The target was a copper chaperone from Flavobacteriales.

Target sequence: MKHVLILMALALSSASFAQKKAQIEFQVSGVCGMCETRIEKALDVPGIIMADWDVETKKATVAYKTKVISEAQIHQLIANVGHDTEKIKATDEVYANIHGCCKYREGGGSCSGGDDHDDHDDRPE

Starting minibinder sequence: SERERGRRRRKRIVKELQAAMRERREEVKRRAGEPGGERRARVYRMHKRRFDRVLAELQEAEAAGASNEEANSIVQDMIIIPQMLEPAIQ

Predicted complex (target, then binder):
Amino acid sequence: MKHVLILMALALSSASFAQKKAQIEFQVSGVCGMCETRIEKALDVPGIIMADWDVETKKATVAYKTKVISEAQIHQLIANVGHDTEKIKATDEVYANIHGCCKYREGGGSCSGGDDHDDHDDRPE
Amino acid sequence: SERERGRRRRKRIVKELQAAMRERREEVKRRAGEPGGERRARVYRMHKRRFDRVLAELQEAEAAGASNEEANSIVQDMIIIPQMLEPAIQ
């Protein structure tokens, strides 16, 4: 499977100039799956091919079209929804309004269920 | 024609990408009871949503008579999604 995907990318040999793409990885503050969703939705904009934020490693991985959106704009979009990045911090006003369980600056608690009404046993601490 | 040959090639690639996405879905299902099962499911759903959107973009471009260059660029975007998904659900 992996070798097939790599081979398919090479076989297309598309024009690089008009389709310039990059992939970056950087740290983003956050504590839970609700943060994951917020961060990924913030990056659902033109120029972003795919974005993923790993709650365990705090690493965002973003593939994007460099002629459409810049790395600085990517960091700003995340900060605008209340999450600090390595390069841009969320304003205190925006940060104050994120969900309390996502308050990463105070050491962040668990997001035990968030708005979940199903009462599932997720082994809370 | 050259465009028709390109379209047939892209159809074969898309079929393989759809198979790759199905394989990841089955892995997520098999591991649903393990720690992190809910997280893996959320990650899969986000990638699948984006994959389906890019596939729709390709289908619209093909219907509008897109060049091989234009359509190949969309397929290259589509390839990135299962490539990023695989490590993200480990």
């Amino acid at each position: 499977m992996k070798h097939v995907l790599i081979l398919m990318a090479l076989a297309l040999s598309s024009a690089s100039f008009a389709q310039k793409k990059a992939q970056i990885e950087f740290q983003v503050s956050g504590v839970c799956g609700m943060c994951e969703t917020r961060i990924e939705k913030a990056l659902d904009v033109p120029g972003i091919i795919m974005a993923d934020w790993d709650v365990e490693t705090k690493k965002a991985t973003v593939a994007y079209k460099t002629k459409v959106i810049s790395e600085a704009q990517i960091h700003q979009l995340i900060a605008n929804v209340g999450h600090d990045t390595e390069k841009i911090k969320a304003t205190d006003e925006v940060y104050a309004n994120i969900h309390g369980c996502c308050k990463y600056r105070e050491g962040g608690g668990s997001c035990s269920g968030g708005d979940d009404h199903d009462d599932h046993d997720d082994r809370p601490e | 024609s050259e465009r028709e040959r390109g379209r047939r090639r892209r159809k074969r690639i898309v079929k393989e990408l759809q198979a790759a996405m199905r394989e990841r879905r089955e892995e997520v299902k098999r591991r649903a009871g393990e720690p992190g099962g809910e997280r893996r499911a959320r990650v899969y759903r986000m990638h699948k949503r984006r994959f389906d959107r890019v596939l729709a973009e390709l289908q619209e471009a093909e219907a509008a008579g897109a060049s091989n260059e234009e359509a190949n660029s969309i397929v290259q975007d589509m390839i990135i999604i299962p490539q990023m998904l695989e490590p993200a659900i480990q």

All structures and binding effects described here were computed rather than measured.

The first candidate carried the binder edits S73Q+D77Q, and the predicted outcome was a large decline in binding. S73 had hydrogen-bonded to target Q19, while D77 had formed salt bridges with target K21 and K65 and rested against I49. The candidate could not be placed reliably on the target. Losing the charge beside two lysines was a plausible cause, although neither edit was tested alone.

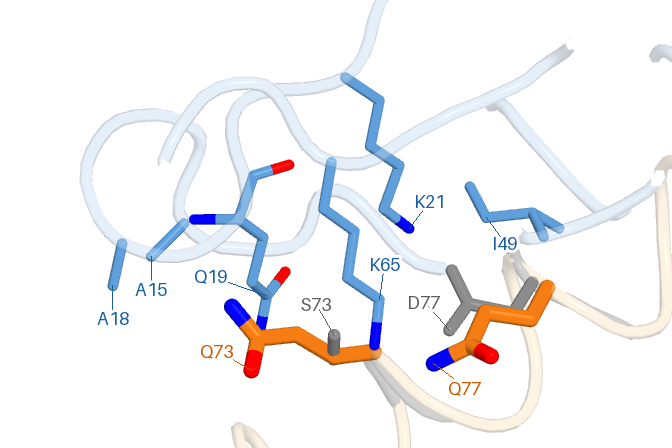
S73Q+D77Q is overlaid on the parent pose near target Q19, K21 and K65, with old side chains gray, new ones orange and target residues blue. Each close-up shows one of several predicted models, with close polar atoms joined by dashes; the text goes by what most predictions agree on, which may be fewer bonds.

Against the parent sequence, R39K+S73M was predicted to give a much poorer binder. R39 had only grazed target E36 and V55, and methionine lacked the hydroxyl of S73, the partner of target Q19. No dependable complex emerged to show which edit mattered.

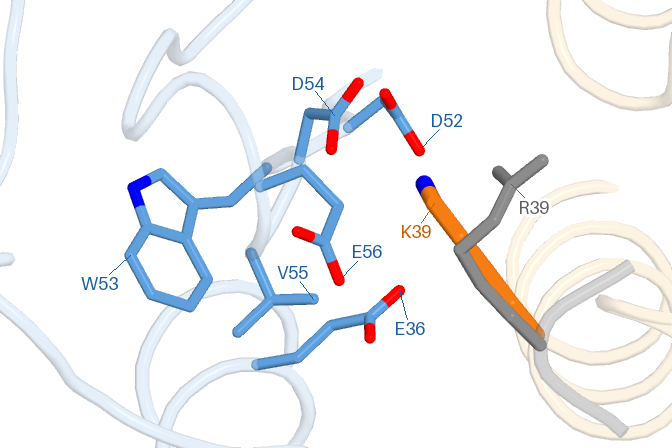
R39K is shown near target E36, W53 and V55.

R42N+N72M was a large loss for modelled binding. N72 had made no lasting contact, but R42 had formed a salt bridge with target E36, which neutral asparagine could not replace. That may have explained the loss, though the candidate's placement was uncertain.

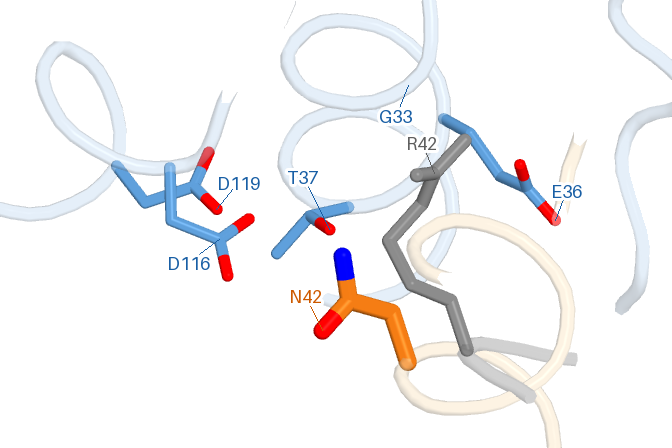
R42N is shown near target G33, E36 and T37.

When E86A was introduced, predicted binding was impaired. Neither side chain engaged the target consistently, yet the binder shifted and its R50 lost a hydrogen bond to the backbone of target I48, suggesting an indirect effect.

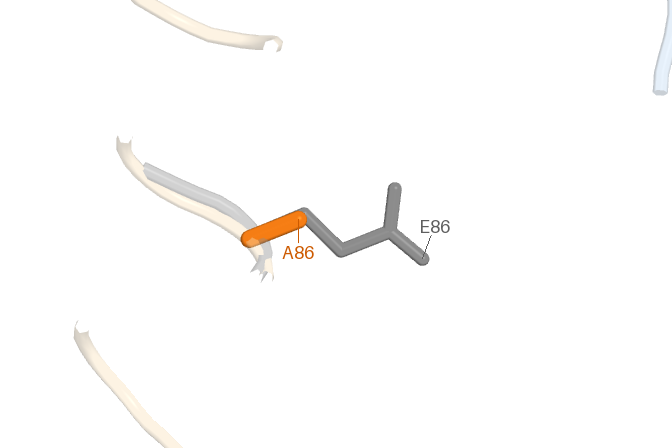
E86A is shown with the parent binder overlaid on the new pose.

In our computational screen, R42H+D77F was predicted to weaken binding greatly. The edits replaced the charged partners of target E36 (R42) and of target K21 and K65 (D77) with largely neutral rings. No reliable pose was found, consistent with a need for one or both charges.

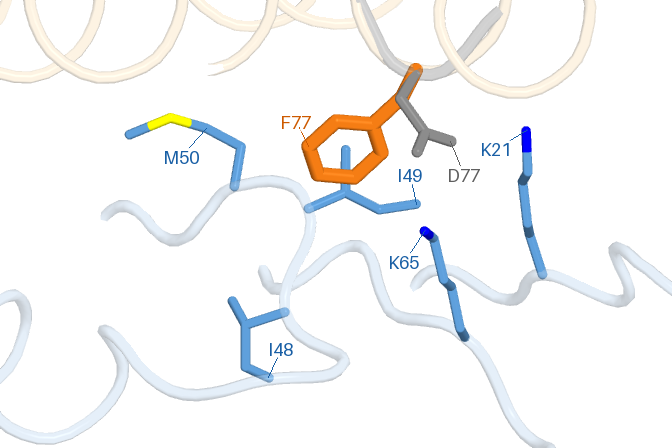
D77F is overlaid on the parent pose near target K21, I49 and K65.

The next candidate carried E23K+E86R, and computed binding declined. Both edits reversed a charge, but neither glutamate had held a persistent target contact. The new pose was uncertain, and the contacts offered no explanation.

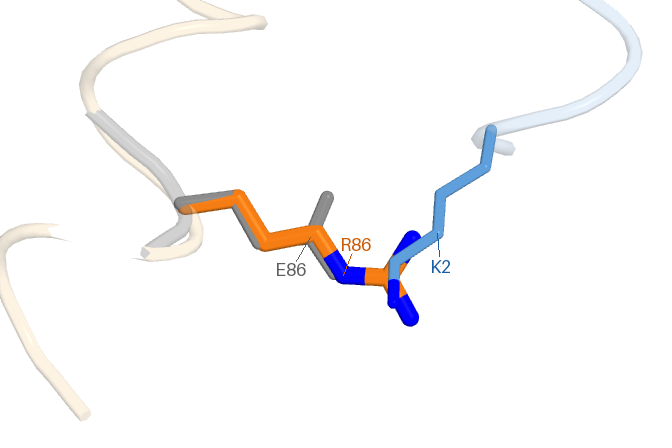
E86R is overlaid on the parent pose near target K2.

Relative to the parent sequence, M46R was predicted to make a far better binder. M46, on the binder's second helix, had only brushed target E40 and M50. Arginine formed salt bridges with target E36, E40 and D52 and lay against E40, although binder M84 lost contact with target A51. A long cationic side chain apparently suited an acidic patch that methionine could not pair with. M46R was carried forward.

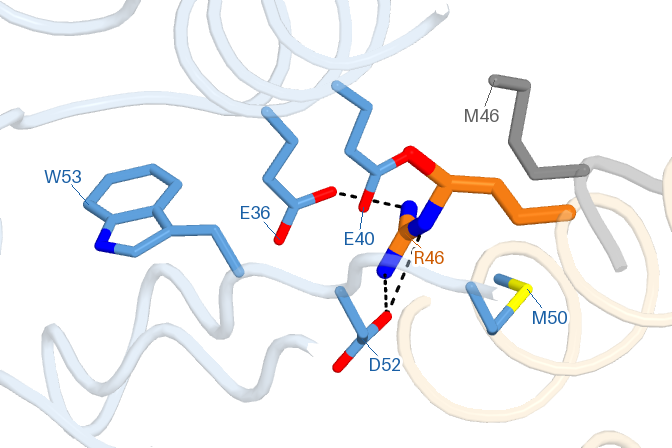
M46R is shown near target E36, E40, M50 and D52.

R53Y was a loss for predicted binding. R53 had formed a salt bridge with target D44, whereas tyrosine found no stable partner, suggesting that the positive charge was useful here.

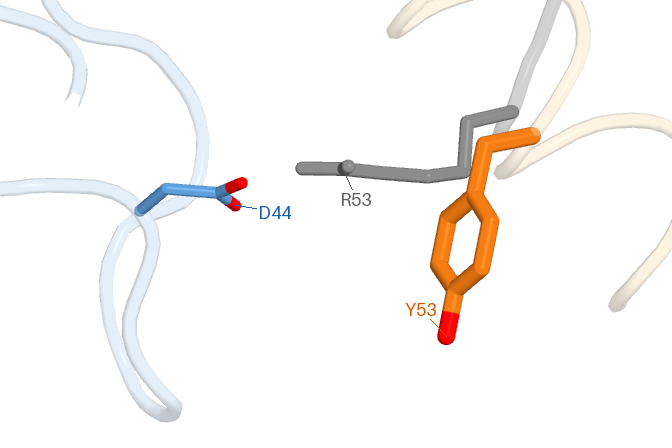
R53Y is shown near target D44.

With P87T introduced, modelled binding was essentially unchanged. Neither proline nor threonine, near the binder's C-terminus, kept contact with the target, and the edit was not retained.

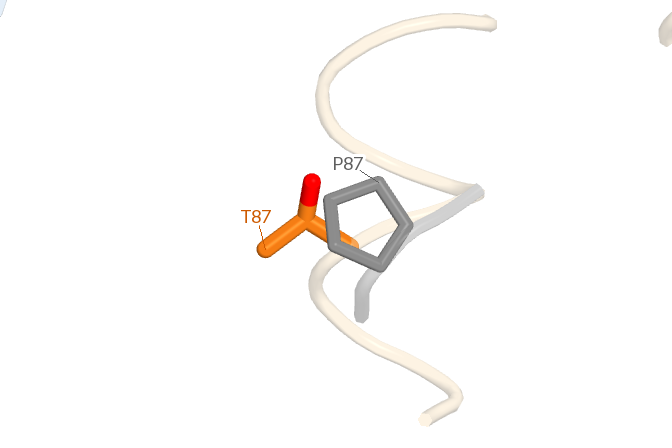
P87T is shown with no target residue close enough to draw.

H47F+Q59E was predicted to strengthen binding. F47 lay against target M50 and D52, as histidine had, while binder position 59 stayed out of contact. Binder R39 gained a salt bridge with target E36 and a hydrogen bond to the backbone of target W53. Binder R46 lost its bridge to E36 but gained a hydrogen bond to the backbone of target A51. The more hydrophobic ring may have suited M50 better, but its effect was not isolated. Both edits entered the parent sequence.

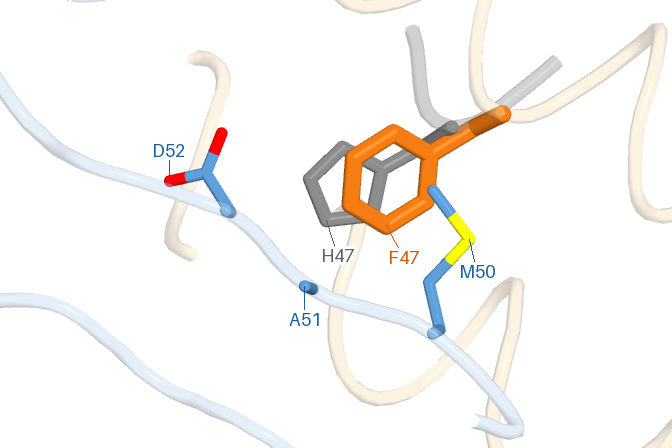
H47F is shown near target M50, A51 and D52.

The edits L17Y+F47I were made next, and predicted binding fell steeply. Y17 lost the leucine's marginal contact with target L5, and I47 only skimmed target M50, where phenylalanine had covered M50 and D52. The binder moved, restoring the bridge from R46 to target E36 but losing hydrogen bonds from R39 and R50 to the target backbone at W53 and I48. Branched isoleucine may have been a poor substitute for a flat ring, though L17Y could also have contributed.

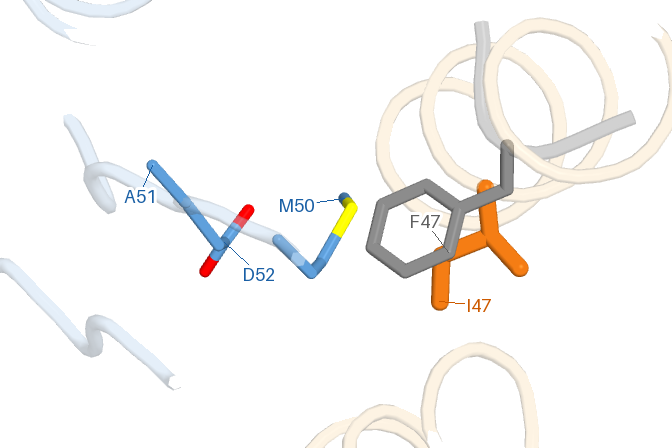
F47I is shown near target M50, A51 and D52.

Against the parent sequence, A56R was predicted to leave binding about the same, and it was not kept. The added charge found no regular target partner. The pose shifted and binder R39 lost its hydrogen bond to target W53, suggesting that this bond was dispensable.

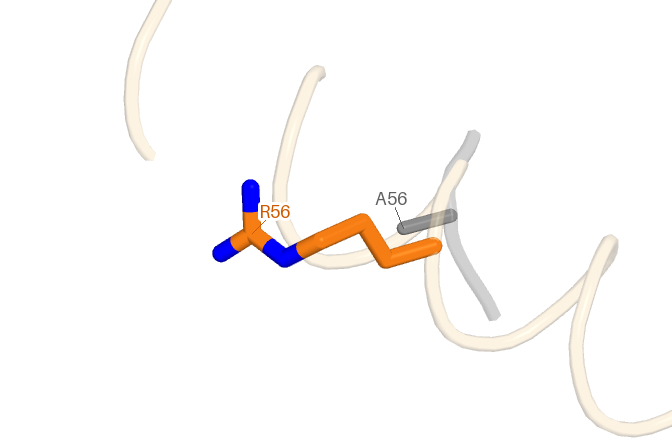
A56R is shown with no target residue in drawing range.

E23D+E86A was binding-neutral in the model and was set aside. D23 lost a faint contact with target K2, binder position 86 remained unengaged, and a shift again broke the bond from R39 to target W53. The earlier penalty for E86A therefore seemed to depend on the surrounding sequence.

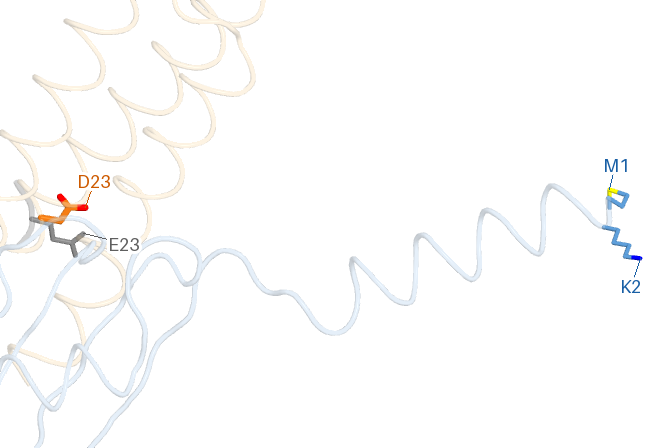
E23D is shown near target M1 and K2.

When I74L+P82V was introduced, predicted binding improved, and both edits were carried forward. Neither position in the binder's third helix made sustained target contact before or after, and the only contact change, a loss between binder M84 and target A51, did not explain the gain. Replacing proline may have steadied the helix bearing D77, I80, I81 and M84, but the two edits were not separated.

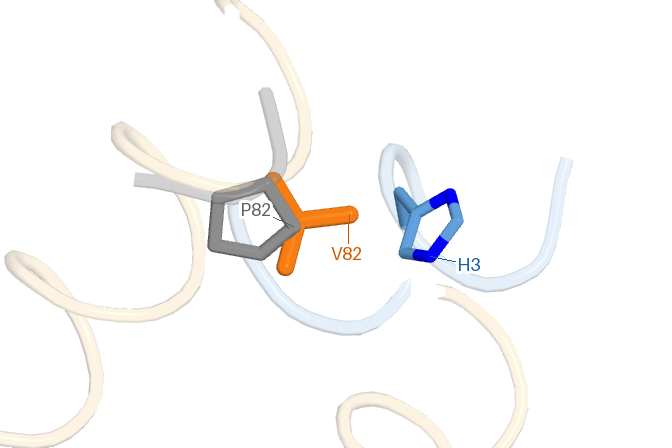
P82V is shown near target H3.

In the screen, S73E+Q76E was predicted to leave binding largely unchanged. In the parent sequence, both binder residues now hydrogen-bonded to target K21. In a shifted pose, E73 kept a backbone hydrogen bond but traded its other bond for packing against K21, while E76 formed a salt bridge with it. Extra acids perhaps added little to a lysine already paired with binder D77. Neither edit was kept.

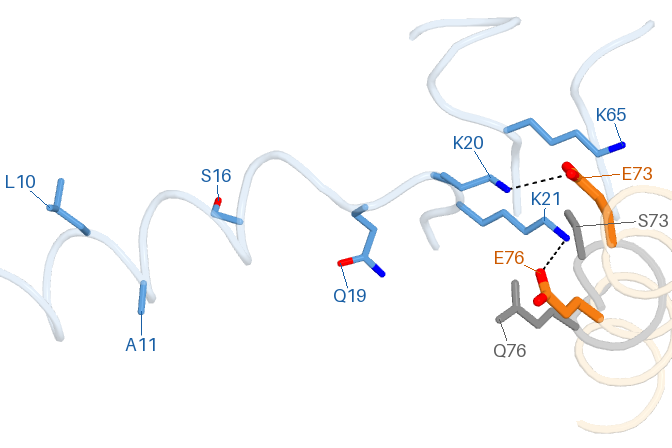
S73E+Q76E is shown near target Q19, K20, K21 and K65.

Another candidate carried E69Q, with no appreciable change in computed binding. A glancing contact with target F17 gave way to packing against target A18, apparently an even trade, and the parent sequence stood.

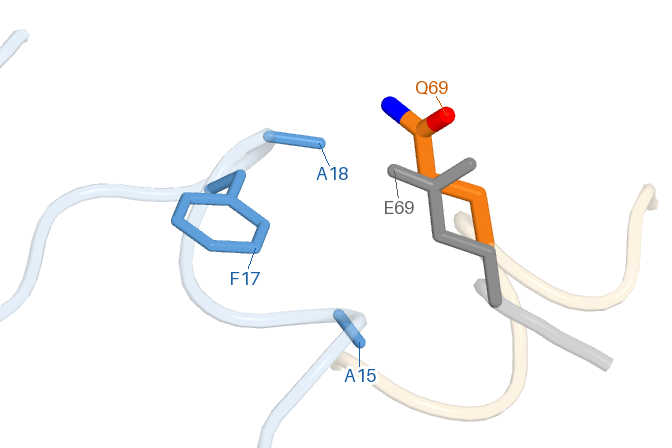
E69Q is shown near target A15, F17 and A18.

Compared with the parent sequence, F47D+R50Y was predicted to give a far poorer binder. D47 scarcely reached target M50 and put a negative charge near target D52. Y50 still lay against M50 and hydrogen-bonded to the backbone of target A51, but lacked arginine's salt bridge to target D44 and its bonds to the backbone of I48 and I49. As the binder shifted, R46 lost contact with target M50 and Q76 lost its bond to target K21. New packing by binder L17, R46 and I81 evidently did not compensate, and either edit could have dominated.

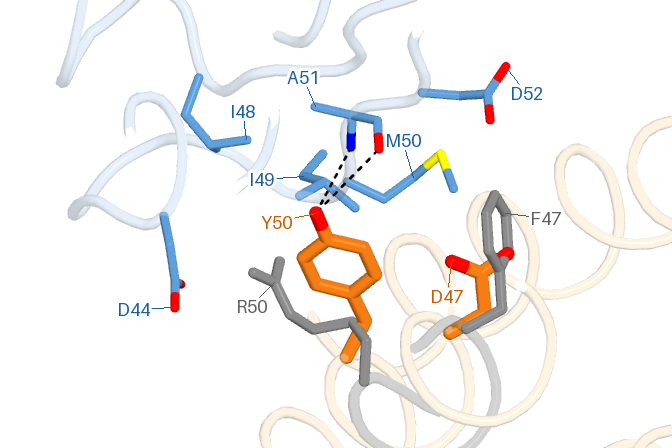
F47D+R50Y is shown near target D44, I48, I49, M50 and D52.

A19R+R46K was neutral for predicted binding and was not adopted. Binder position 19 had no regular target partner in either form. K46 kept the salt bridges to target E40 and D52 and the packing against E40 and M50, gaining a bridge to E36 in place of the hydrogen bond to A51. This suggested that a long, positive side chain mattered more than arginine specifically.

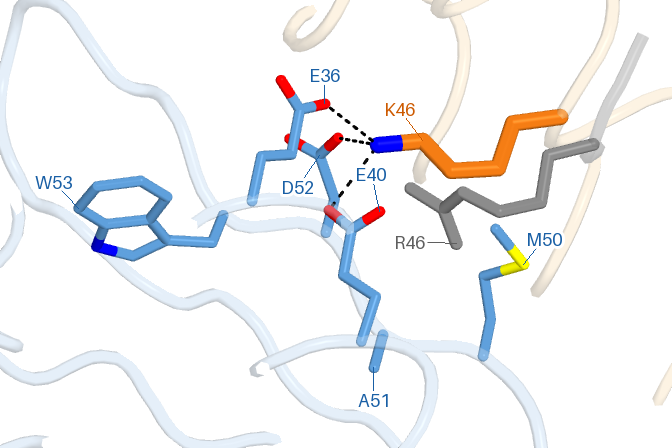
R46K is shown near target E36, E40, M50 and D52.

The best design combined M46R+H47F+Q59E+I74L+P82V. It was predicted to bind far better than the starting minibinder, with a confidently modelled interface.

Final sequence: SERERGRRRRKRIVKELQAAMRERREEVKRRAGEPGGERRARVYRRFKRRFDRVLAELEEAEAAGASNEEANSLVQDMIIIVQMLEPAIQ

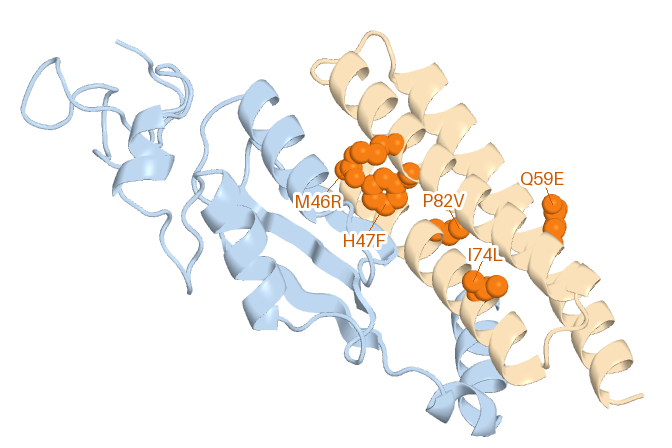
The final complex is shown with the target pale blue, the binder pale orange and the altered side chains as orange spheres.

Overall, the predictions favored long, positive side chains on the binder's second helix facing the target's acids: R42 at E36, arginine or lysine at position 46 against E40 and D52, and R50 and R53 at D44, with R50 also bonding to the target backbone. They favored hydrophobic cover for target I49 and M50, supplied by a ring at binder position 47 and by I80, I81 and M84 on the third helix. On that helix, acidic D77 complemented target K21 and K65, while neutral hydrogen-bonding residues sufficed at positions 73 and 76.

The predictions disfavored candidates that removed the charge at binder position 42, 50, 53 or 77, or replaced F47 with isoleucine or aspartate, although only the edit at 53 was tested alone. Positions outside the contact surface could also matter, and a third helix with L74 and V82 was preferred to one with I74 and P82.